# Side-chain swaps in a minibinder against a ChrR-like cupin

The target was a ChrR-like cupin domain-containing protein from Pseudomonadota.

Target sequence: MYTKTFHSNSIEWQPSGIDGVTFKTLDGDMTTGKSVVVYHFDAGSVVPAHSHTHSDELGYVLDGDFIEGGVAYHAGSVFAAPAGTVHGEHRTNTGCTVMFVLSDTLDFVTA

Starting binder sequence: GVERFREIVEEAEKILEELKEKPSQKELKKLRDSLLLTQMQVMVNFIEKEGVPEEDVKRAREILDRMDKILAEVKKLQ

Modelled complex:
Amino acid sequence: MYTKTFHSNSIEWQPSGIDGVTFKTLDGDMTTGKSVVVYHFDAGSVVPAHSHTHSDELGYVLDGDFIEGGVAYHAGSVFAAPAGTVHGEHRTNTGCTVMFVLSDTLDFVTA
Amino acid sequence: GVERFREIVEEAEKILEELKEKPSQKELKKLRDSLLLTQMQVMVNFIEKEGVPEEDVKRAREILDRMDKILAEVKKLQ
């Protein structure tokens, strides 16, 4: 028997601090340790270039186009980077939803 | 703690005043990007996190408001 079952729609979207960018946590707690989070980016939203000090990151595009560093990742795309990797600006033309598997606490450090 | 973010906002306010006198699109973008990332940090550490003392939440919301004002001024200069 699974120890945790729910539909992701039962989790409310939370503001990220950037207009058009929201998220929700599916498992764990990104403020204290490892987690699985989903980010939604409205069409035309931009997240500045940044890095994460502590967390390795695996991303899985659930829907739409996730554009980073001029490279577009569409639904089904998977990417991974160790902590400290500098990410280019995140953009989307259509809007997108991306699941992130995070190994540690999540922060956002200016690139 | 929350005081680190207050210091960041105070520094950003000083940088904004300099940019009002001597605008630079490169420096305006740098300030905007820094504040957007700082807003994400404040949201995660004080607004989204459970168990944060009410006084710290209040201070964090004031800091967010100050950053919004700076971002609005930056937009006018861009």
């Amino acid at each position: 028997m699974y120890t945790k079952t729910f539909h992701s729609n039962s989790i409310e979207w939370q503001p990220s601090g950037i207009d058009g960018v929201t998220f929700k946590t599916l498992d764990g707690d990104m403020t204290t340790g490892k987690s699985v989070v989903v980010y939604h980016f409205d069409a035309g939203s931009v997240v500045p270039a940044h890095s994460h000090t502590h967390s390795d990151e695996l991303g899985y595009v659930l829907d739409g186009d996730f554009i980073e560093g001029g490279v577009a990742y569409h639904a089904g795309s998977v990417f991974a980077a160790p902590a400290g990797t500098v990410h280019g600006e995140h953009r989307t033309n259509t809007g997108c939803t991306v699941m992130f598997v995070l190994s540690d606490t999540l922060d956002f450090v200016t690139a | 703690g929350v005081e680190r973010f207050r210091e960041i906002v105070e520094e950003a306010e000083k940088i904004l005043e300099e940019l009002k006198e001597k605008p630079s699109q490169k420096e305006l973008k740098k300030l905007r990007d820094s504040l957007l990332l700082t807003q994400m940090q404040v949201m995660v550490n004080f607004i989204e996190k459970e168990g944060v003392p009410e006084e710290d939440v209040k201070r964090a919301r004031e800091i967010l408001d100050r950053m919004d004002k700076i971002l609005a001024e930056v937009k006018k200069l861009q």

All structures and binding effects described here were predicted by computation, and none was measured.

## Binder helix 2 near target P48, E89 and F108

The first trial made the swap L37->F in binder helix 2, where leucine rested against target P48, H50 and T110. Predicted binding was reduced, and the starting design remained the incumbent. The variant could not be placed reliably, but an aromatic ring may have been too bulky for the space that leucine filled.

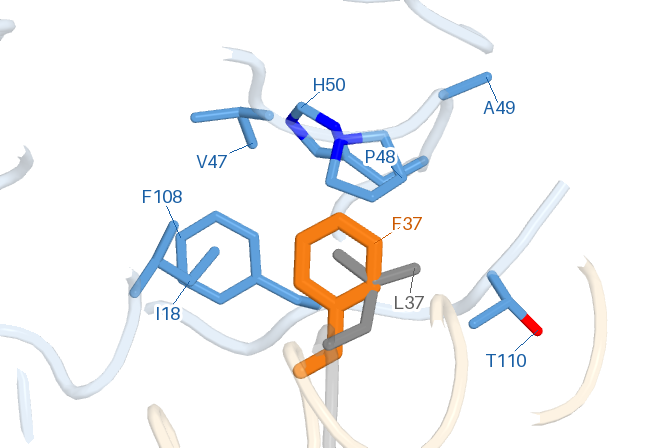
L37->F near target P48, H50, F108 and T110, with the old side chain in gray, the new one in orange and target residues in blue. Each close-up shows one of several predicted models, with close polar atoms joined by dashes; a bond that most other predictions lack is treated as absent in the text.

Trial 2 replaced the same leucine, between target P48, H50 and T110, through L37->Q. The result was a large predicted loss, and no dependable binding arrangement emerged. Glutamine is close to leucine in size, so the likely cost lay in putting a polar amide against a largely nonpolar patch.

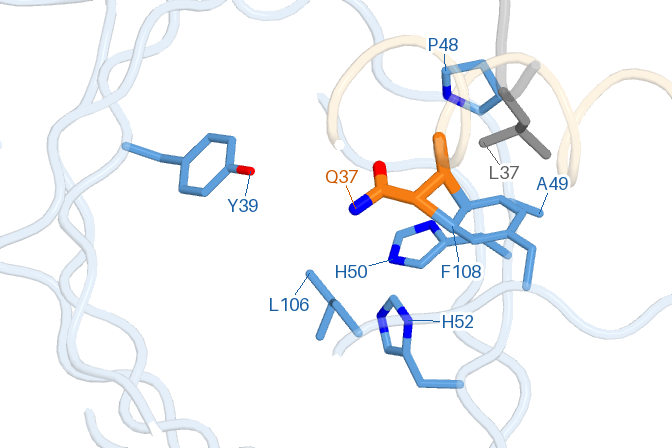
L37->Q shown with target P48, A49, H50 and F108.

Trial 3 combined D33->E with L37->V. Both original residues touched target P48, and binder D33 also lay near the like charge of target E89. Predicted binding fell sharply, leaving the binder's position uncertain. Glutamate might have brought the negative charges closer, and valine might have underfilled the leucine site, but their effects could not be separated.

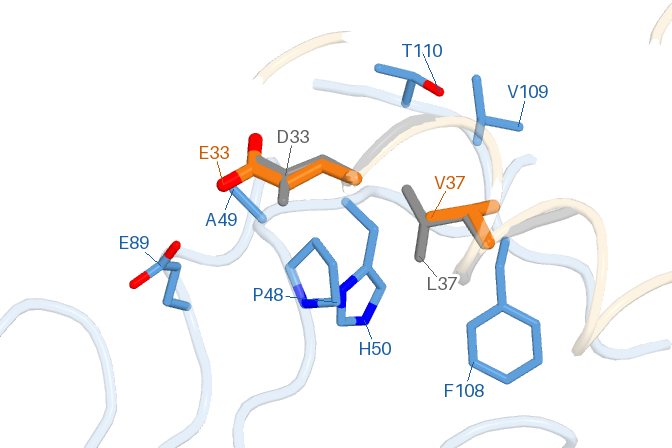
D33->E and L37->V laid onto the incumbent's pose, near target P48, H50, E89 and T110.

In trial 4, K29->Q replaced a helix 2 lysine that formed a salt bridge with target E89. A large predicted loss followed. Although the variant yielded no trustworthy contacts, neutral glutamine cannot form a salt bridge, which suggested that the charge pair helped hold the binder in place.

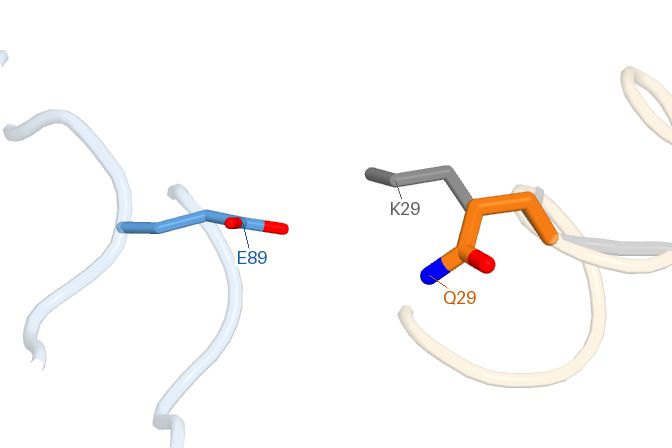
K29->Q laid onto the incumbent's pose, beside target E89.

Trial 5 paired L37->Y, at the site facing target P48, H50 and T110, with Q41->Y one helical turn along. Binder Q41 had contacted target D107 and F108 and hydrogen-bonded to the F108 backbone. Predicted binding was greatly reduced, and the complex was poorly defined. Crowding by the rings or loss of the hydrogen bond could have been responsible, though neither swap was tested alone.

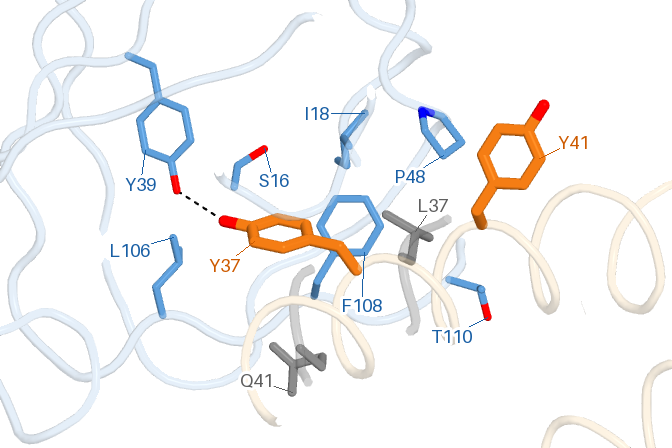
L37->Y and Q41->Y with target I18, P48, F108 and T110.

The swap in trial 6 was M40->S, at a helix 2 methionine nestled among target S16, I18 and F108. It produced a large predicted loss, with no reliable placement of the binder. Serine is short and polar, and probably could not span the gap between the target's hydrophobic I18 and F108 as methionine had.

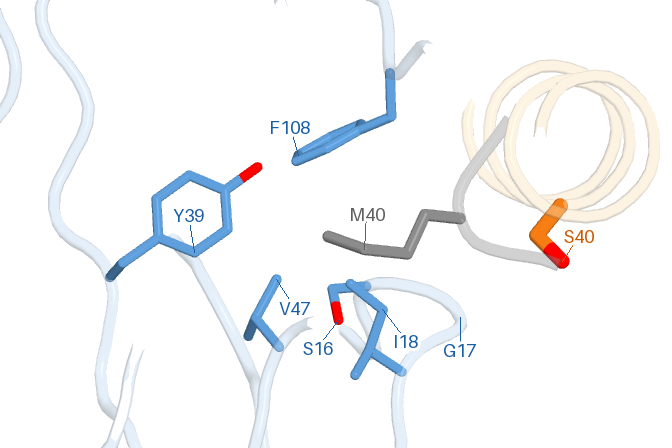
M40->S among target S16, G17, I18 and F108.

## The target's I18–P48 patch and the surface around F23 and M30

Trial 7 tested V44->W toward the end of helix 2, where valine only grazed target M30, T31 and L106. Predicted binding was reduced, so the starting design was again kept. The tryptophan's contacts could not be established, but its broad, rigid ring may have been a poor match for the available space.

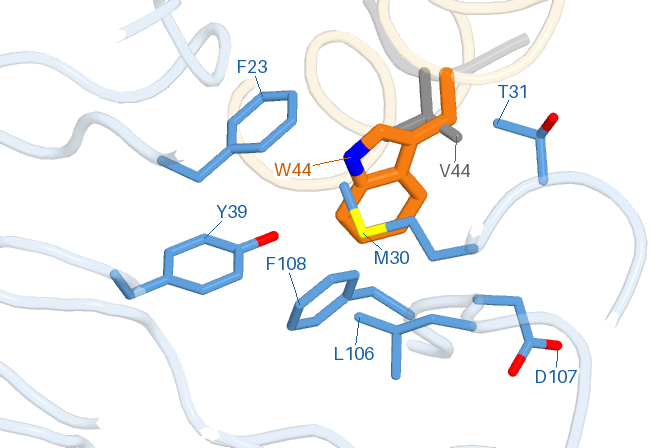
V44->W with target M30, T31, L106 and F108.

In trial 8, L36->A shortened a helix 2 side chain that lay against target I18 and P48. This gave a predicted gain, and the variant became the incumbent. Alanine touched the same target residues, suggesting that a methyl group was enough here. The contacts did not explain why it was preferred.

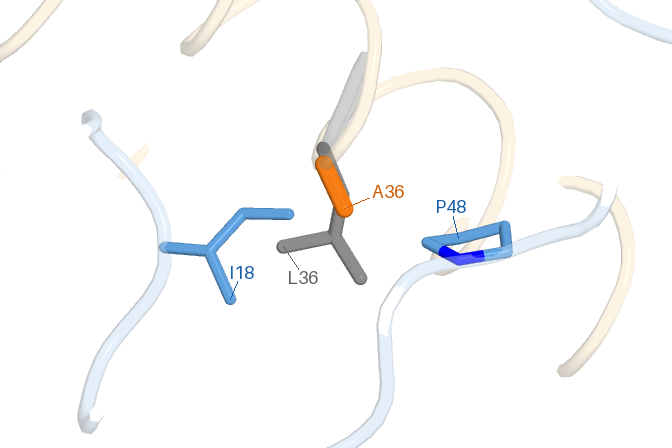
L36->A beside target I18 and P48.

Trial 9 applied A36->I to the new alanine, which faced target I18 and P48. Predicted binding dropped steeply, and alanine was retained. No convincing complex was obtained. Isoleucine, unlike leucine, branches next to the backbone, and may have put bulk where the helix passed close to the target.

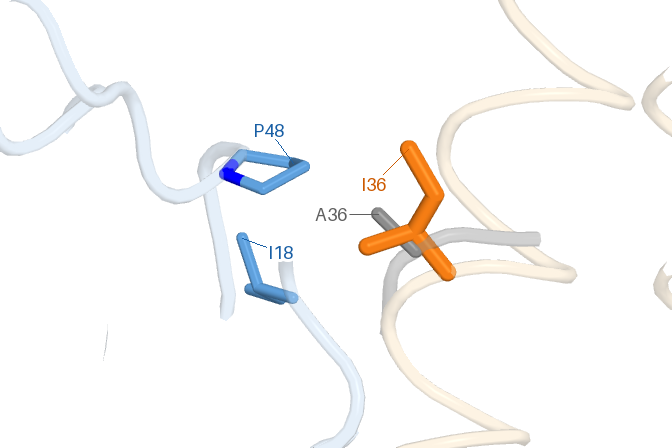
A36->I beside target I18 and P48.

Trial 10 moved to the binder loop after helix 2 with E48->R, replacing a glutamate that leaned on target F23. The outcome was a large predicted loss, and the binding geometry was unresolved. Arginine's greater length or its opposite charge might have mattered, but the earlier contact with F23 did not distinguish between them.

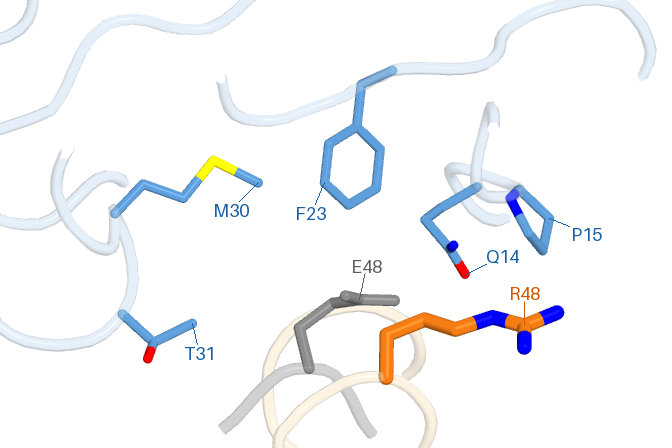
E48->R with target Q14, P15, F23 and M30.

With A36->Y, trial 11 returned to the alanine touching target I18 and P48. Predicted binding was much reduced, and the variant was set aside. Its orientation on the target was uncertain, though a rigid phenol ring could plausibly have kept the helix from settling against this patch.

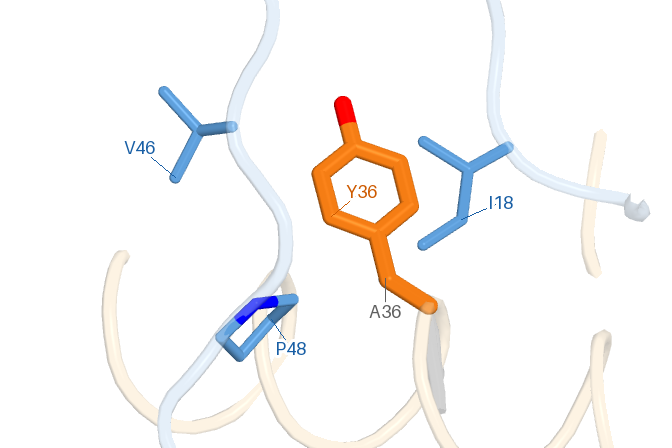
A36->Y laid onto the incumbent's pose, near target I18, V46 and P48.

Trial 12 introduced V44->M, where the incumbent's valine made only glancing contact with target M30, T31, L106 and F108. The predicted gain was large, and the swap was carried forward alongside A36. Methionine packed against target M30, L106 and F108. Relative to the previous incumbent, binder Q41 also gained packing with target F108, binder E48 reached target P15, and binder K49 formed a salt bridge with target D29. A long, flexible side chain probably filled a hydrophobic space that valine scarcely reached and tryptophan fitted poorly.

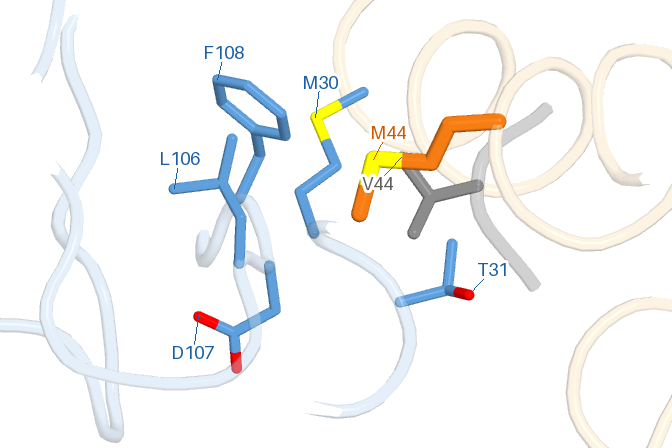
V44->M with target M30, T31, L106 and F108.

In trial 13, E48->T changed the loop glutamate, which by then touched target Q14, P15 and F23. Predicted binding improved, and T48 joined the incumbent. Threonine kept those partners, while binder M43 added a contact with target G17. Together with the arginine result, this suggested that a compact, neutral residue suited the proline and phenylalanine rings better than a long, charged one.

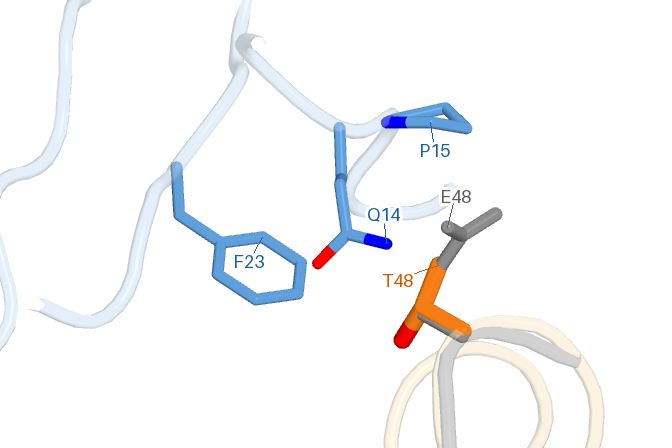
E48->T with target Q14, P15 and F23.

Trial 14 made the swap A36->L, restoring the starting residue where alanine met target I18 and P48. Predicted binding was essentially unchanged, so the incumbent kept A36. Leucine contacted the same residues, and binder Q39 gained a hydrogen bond to the backbone of target G17. Alanine's earlier advantage thus appeared to depend on the rest of the binder, and was no longer evident with M44 and T48 present.

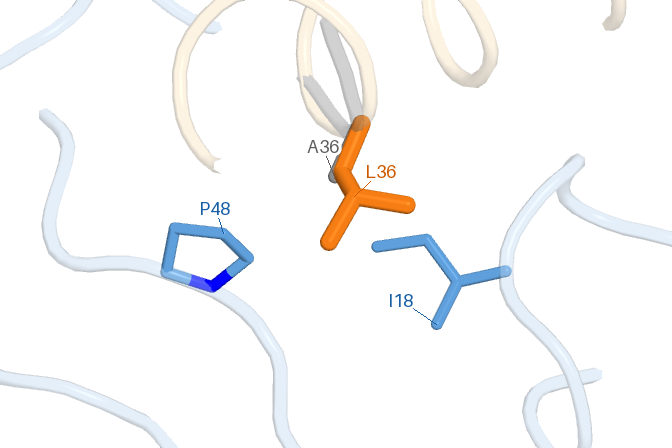
A36->L beside target I18 and P48.

## The middle of helix 2 and the target loops at P48, G17 and F108

Trial 15 examined L37->P, at a leucine then surrounded by target P48, H50, F108 and T110. There was a large predicted loss, and the variant had no well-defined placement. Proline lacks the backbone amide hydrogen needed within a helix, so it probably distorted helix 2 as well as removing leucine's packing.

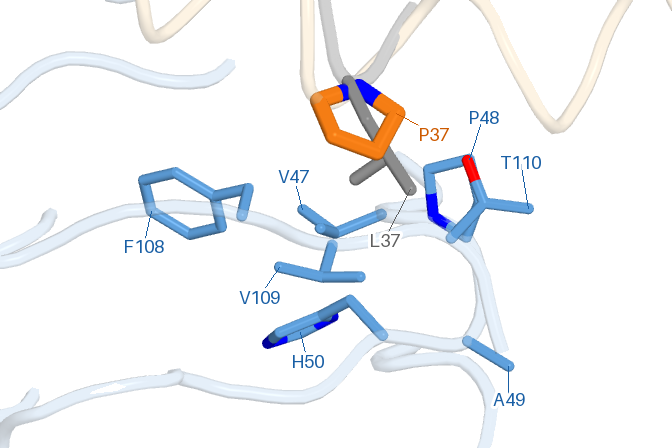
L37->P laid onto the incumbent's pose, near target P48, H50, F108 and T110.

In trial 16, D33->W replaced the aspartate that touched target P48 and sat near the negative charge of target E89. Predicted binding was strongly reduced, and D33 stayed. New contacts could not be assigned with confidence. Any relief of charge repulsion was apparently outweighed, perhaps by the difficulty of fitting an indole ring beside P48.

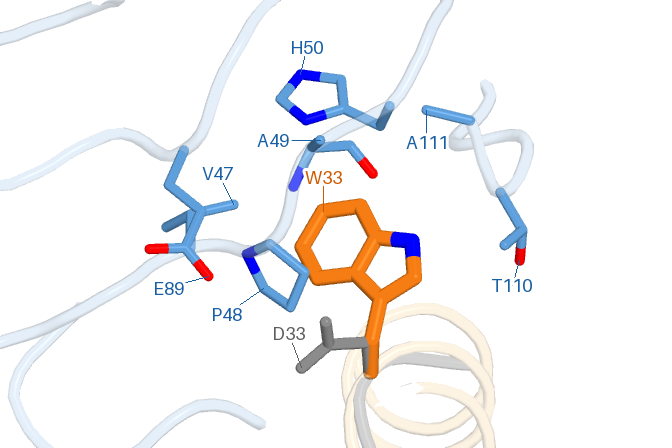
D33->W laid onto the incumbent's pose, near target P48, H50 and E89.

Trial 17 used Q39->A to trim a helix 2 glutamine lying against target G17. Predicted binding stayed about level, and the swap was not adopted. Alanine still touched G17, implying that the outer part of the glutamine had contributed little.

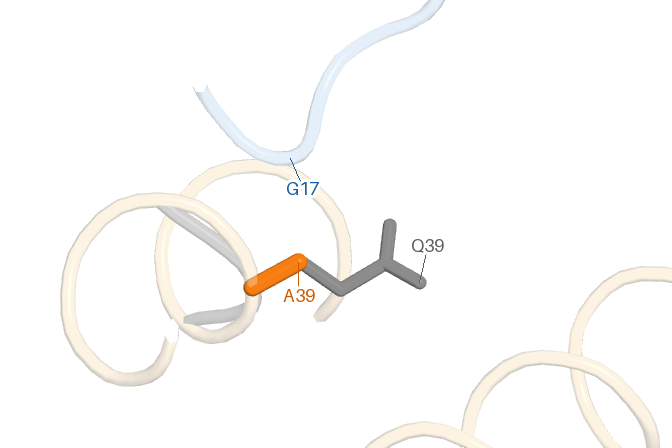
Q39->A beside target G17.

Trial 18 combined Q39->K with Q41->N. Binder Q39 had rested on target G17, while binder Q41 touched target D107 and F108 and hydrogen-bonded to the F108 backbone. The pair brought a predicted gain, and both swaps were kept. K39 retained the G17 contact and added a hydrogen bond to its backbone. N41 preserved the packing and hydrogen bond at F108 but no longer touched D107, and binder M43 lost its contact with target G17. The added hydrogen bond may have helped, as may holding F108 with a shorter, less flexible amide, but neither swap could be credited alone.

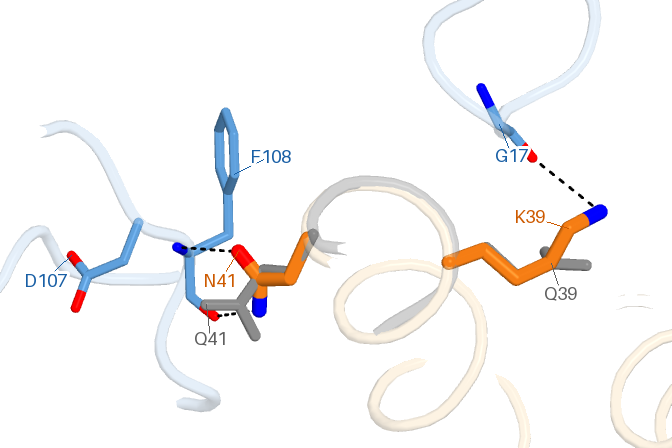
Q39->K and Q41->N with target G17, D107 and F108.

## The interface as a whole

The best design came from trial 18 and carried L36->A, Q39->K, Q41->N, V44->M and E48->T. It showed a large predicted gain over the start, and its interface was modelled with confidence.

Final binder sequence: GVERFREIVEEAEKILEELKEKPSQKELKKLRDSLALTKMNVMMNFITKEGVPEEDVKRAREILDRMDKILAEVKKLQ

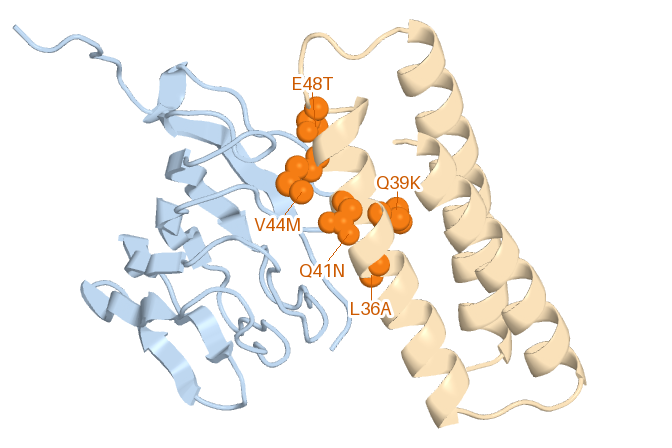
The final complex, with the target in pale blue, the binder in pale orange and the side chains that differ from the start as orange spheres.

The predictions favored an unbroken helix presenting nonaromatic hydrophobic side chains to a target surface made mostly of loops. Binder L37 filled the site formed by target P48, H50, F108 and T110, and binder M40 spanned target S16, I18 and F108. A flexible methionine at binder position 44, reaching target M30, L106 and F108, gave the clearest predicted gain. Position 36, facing target I18 and P48, accepted alanine or leucine.

Around this core, the predictions favored a positive charge at binder position 29 to pair with target E89, and a small, neutral threonine at position 48 against target Q14, P15 and F23. Binder K39 and N41, hydrogen-bonded to the target backbone at G17 and F108 respectively, were supported only as a pair.

The predictions disfavored aromatic rings at binder positions 33, 36, 37 and 44, branching next to the backbone at 36, glutamine or proline at 37, serine at 40, arginine at 48, and removal of the charge at 29. Added hydrophobic bulk improved predicted binding only where the original side chain had fallen short of the target and its replacement was flexible.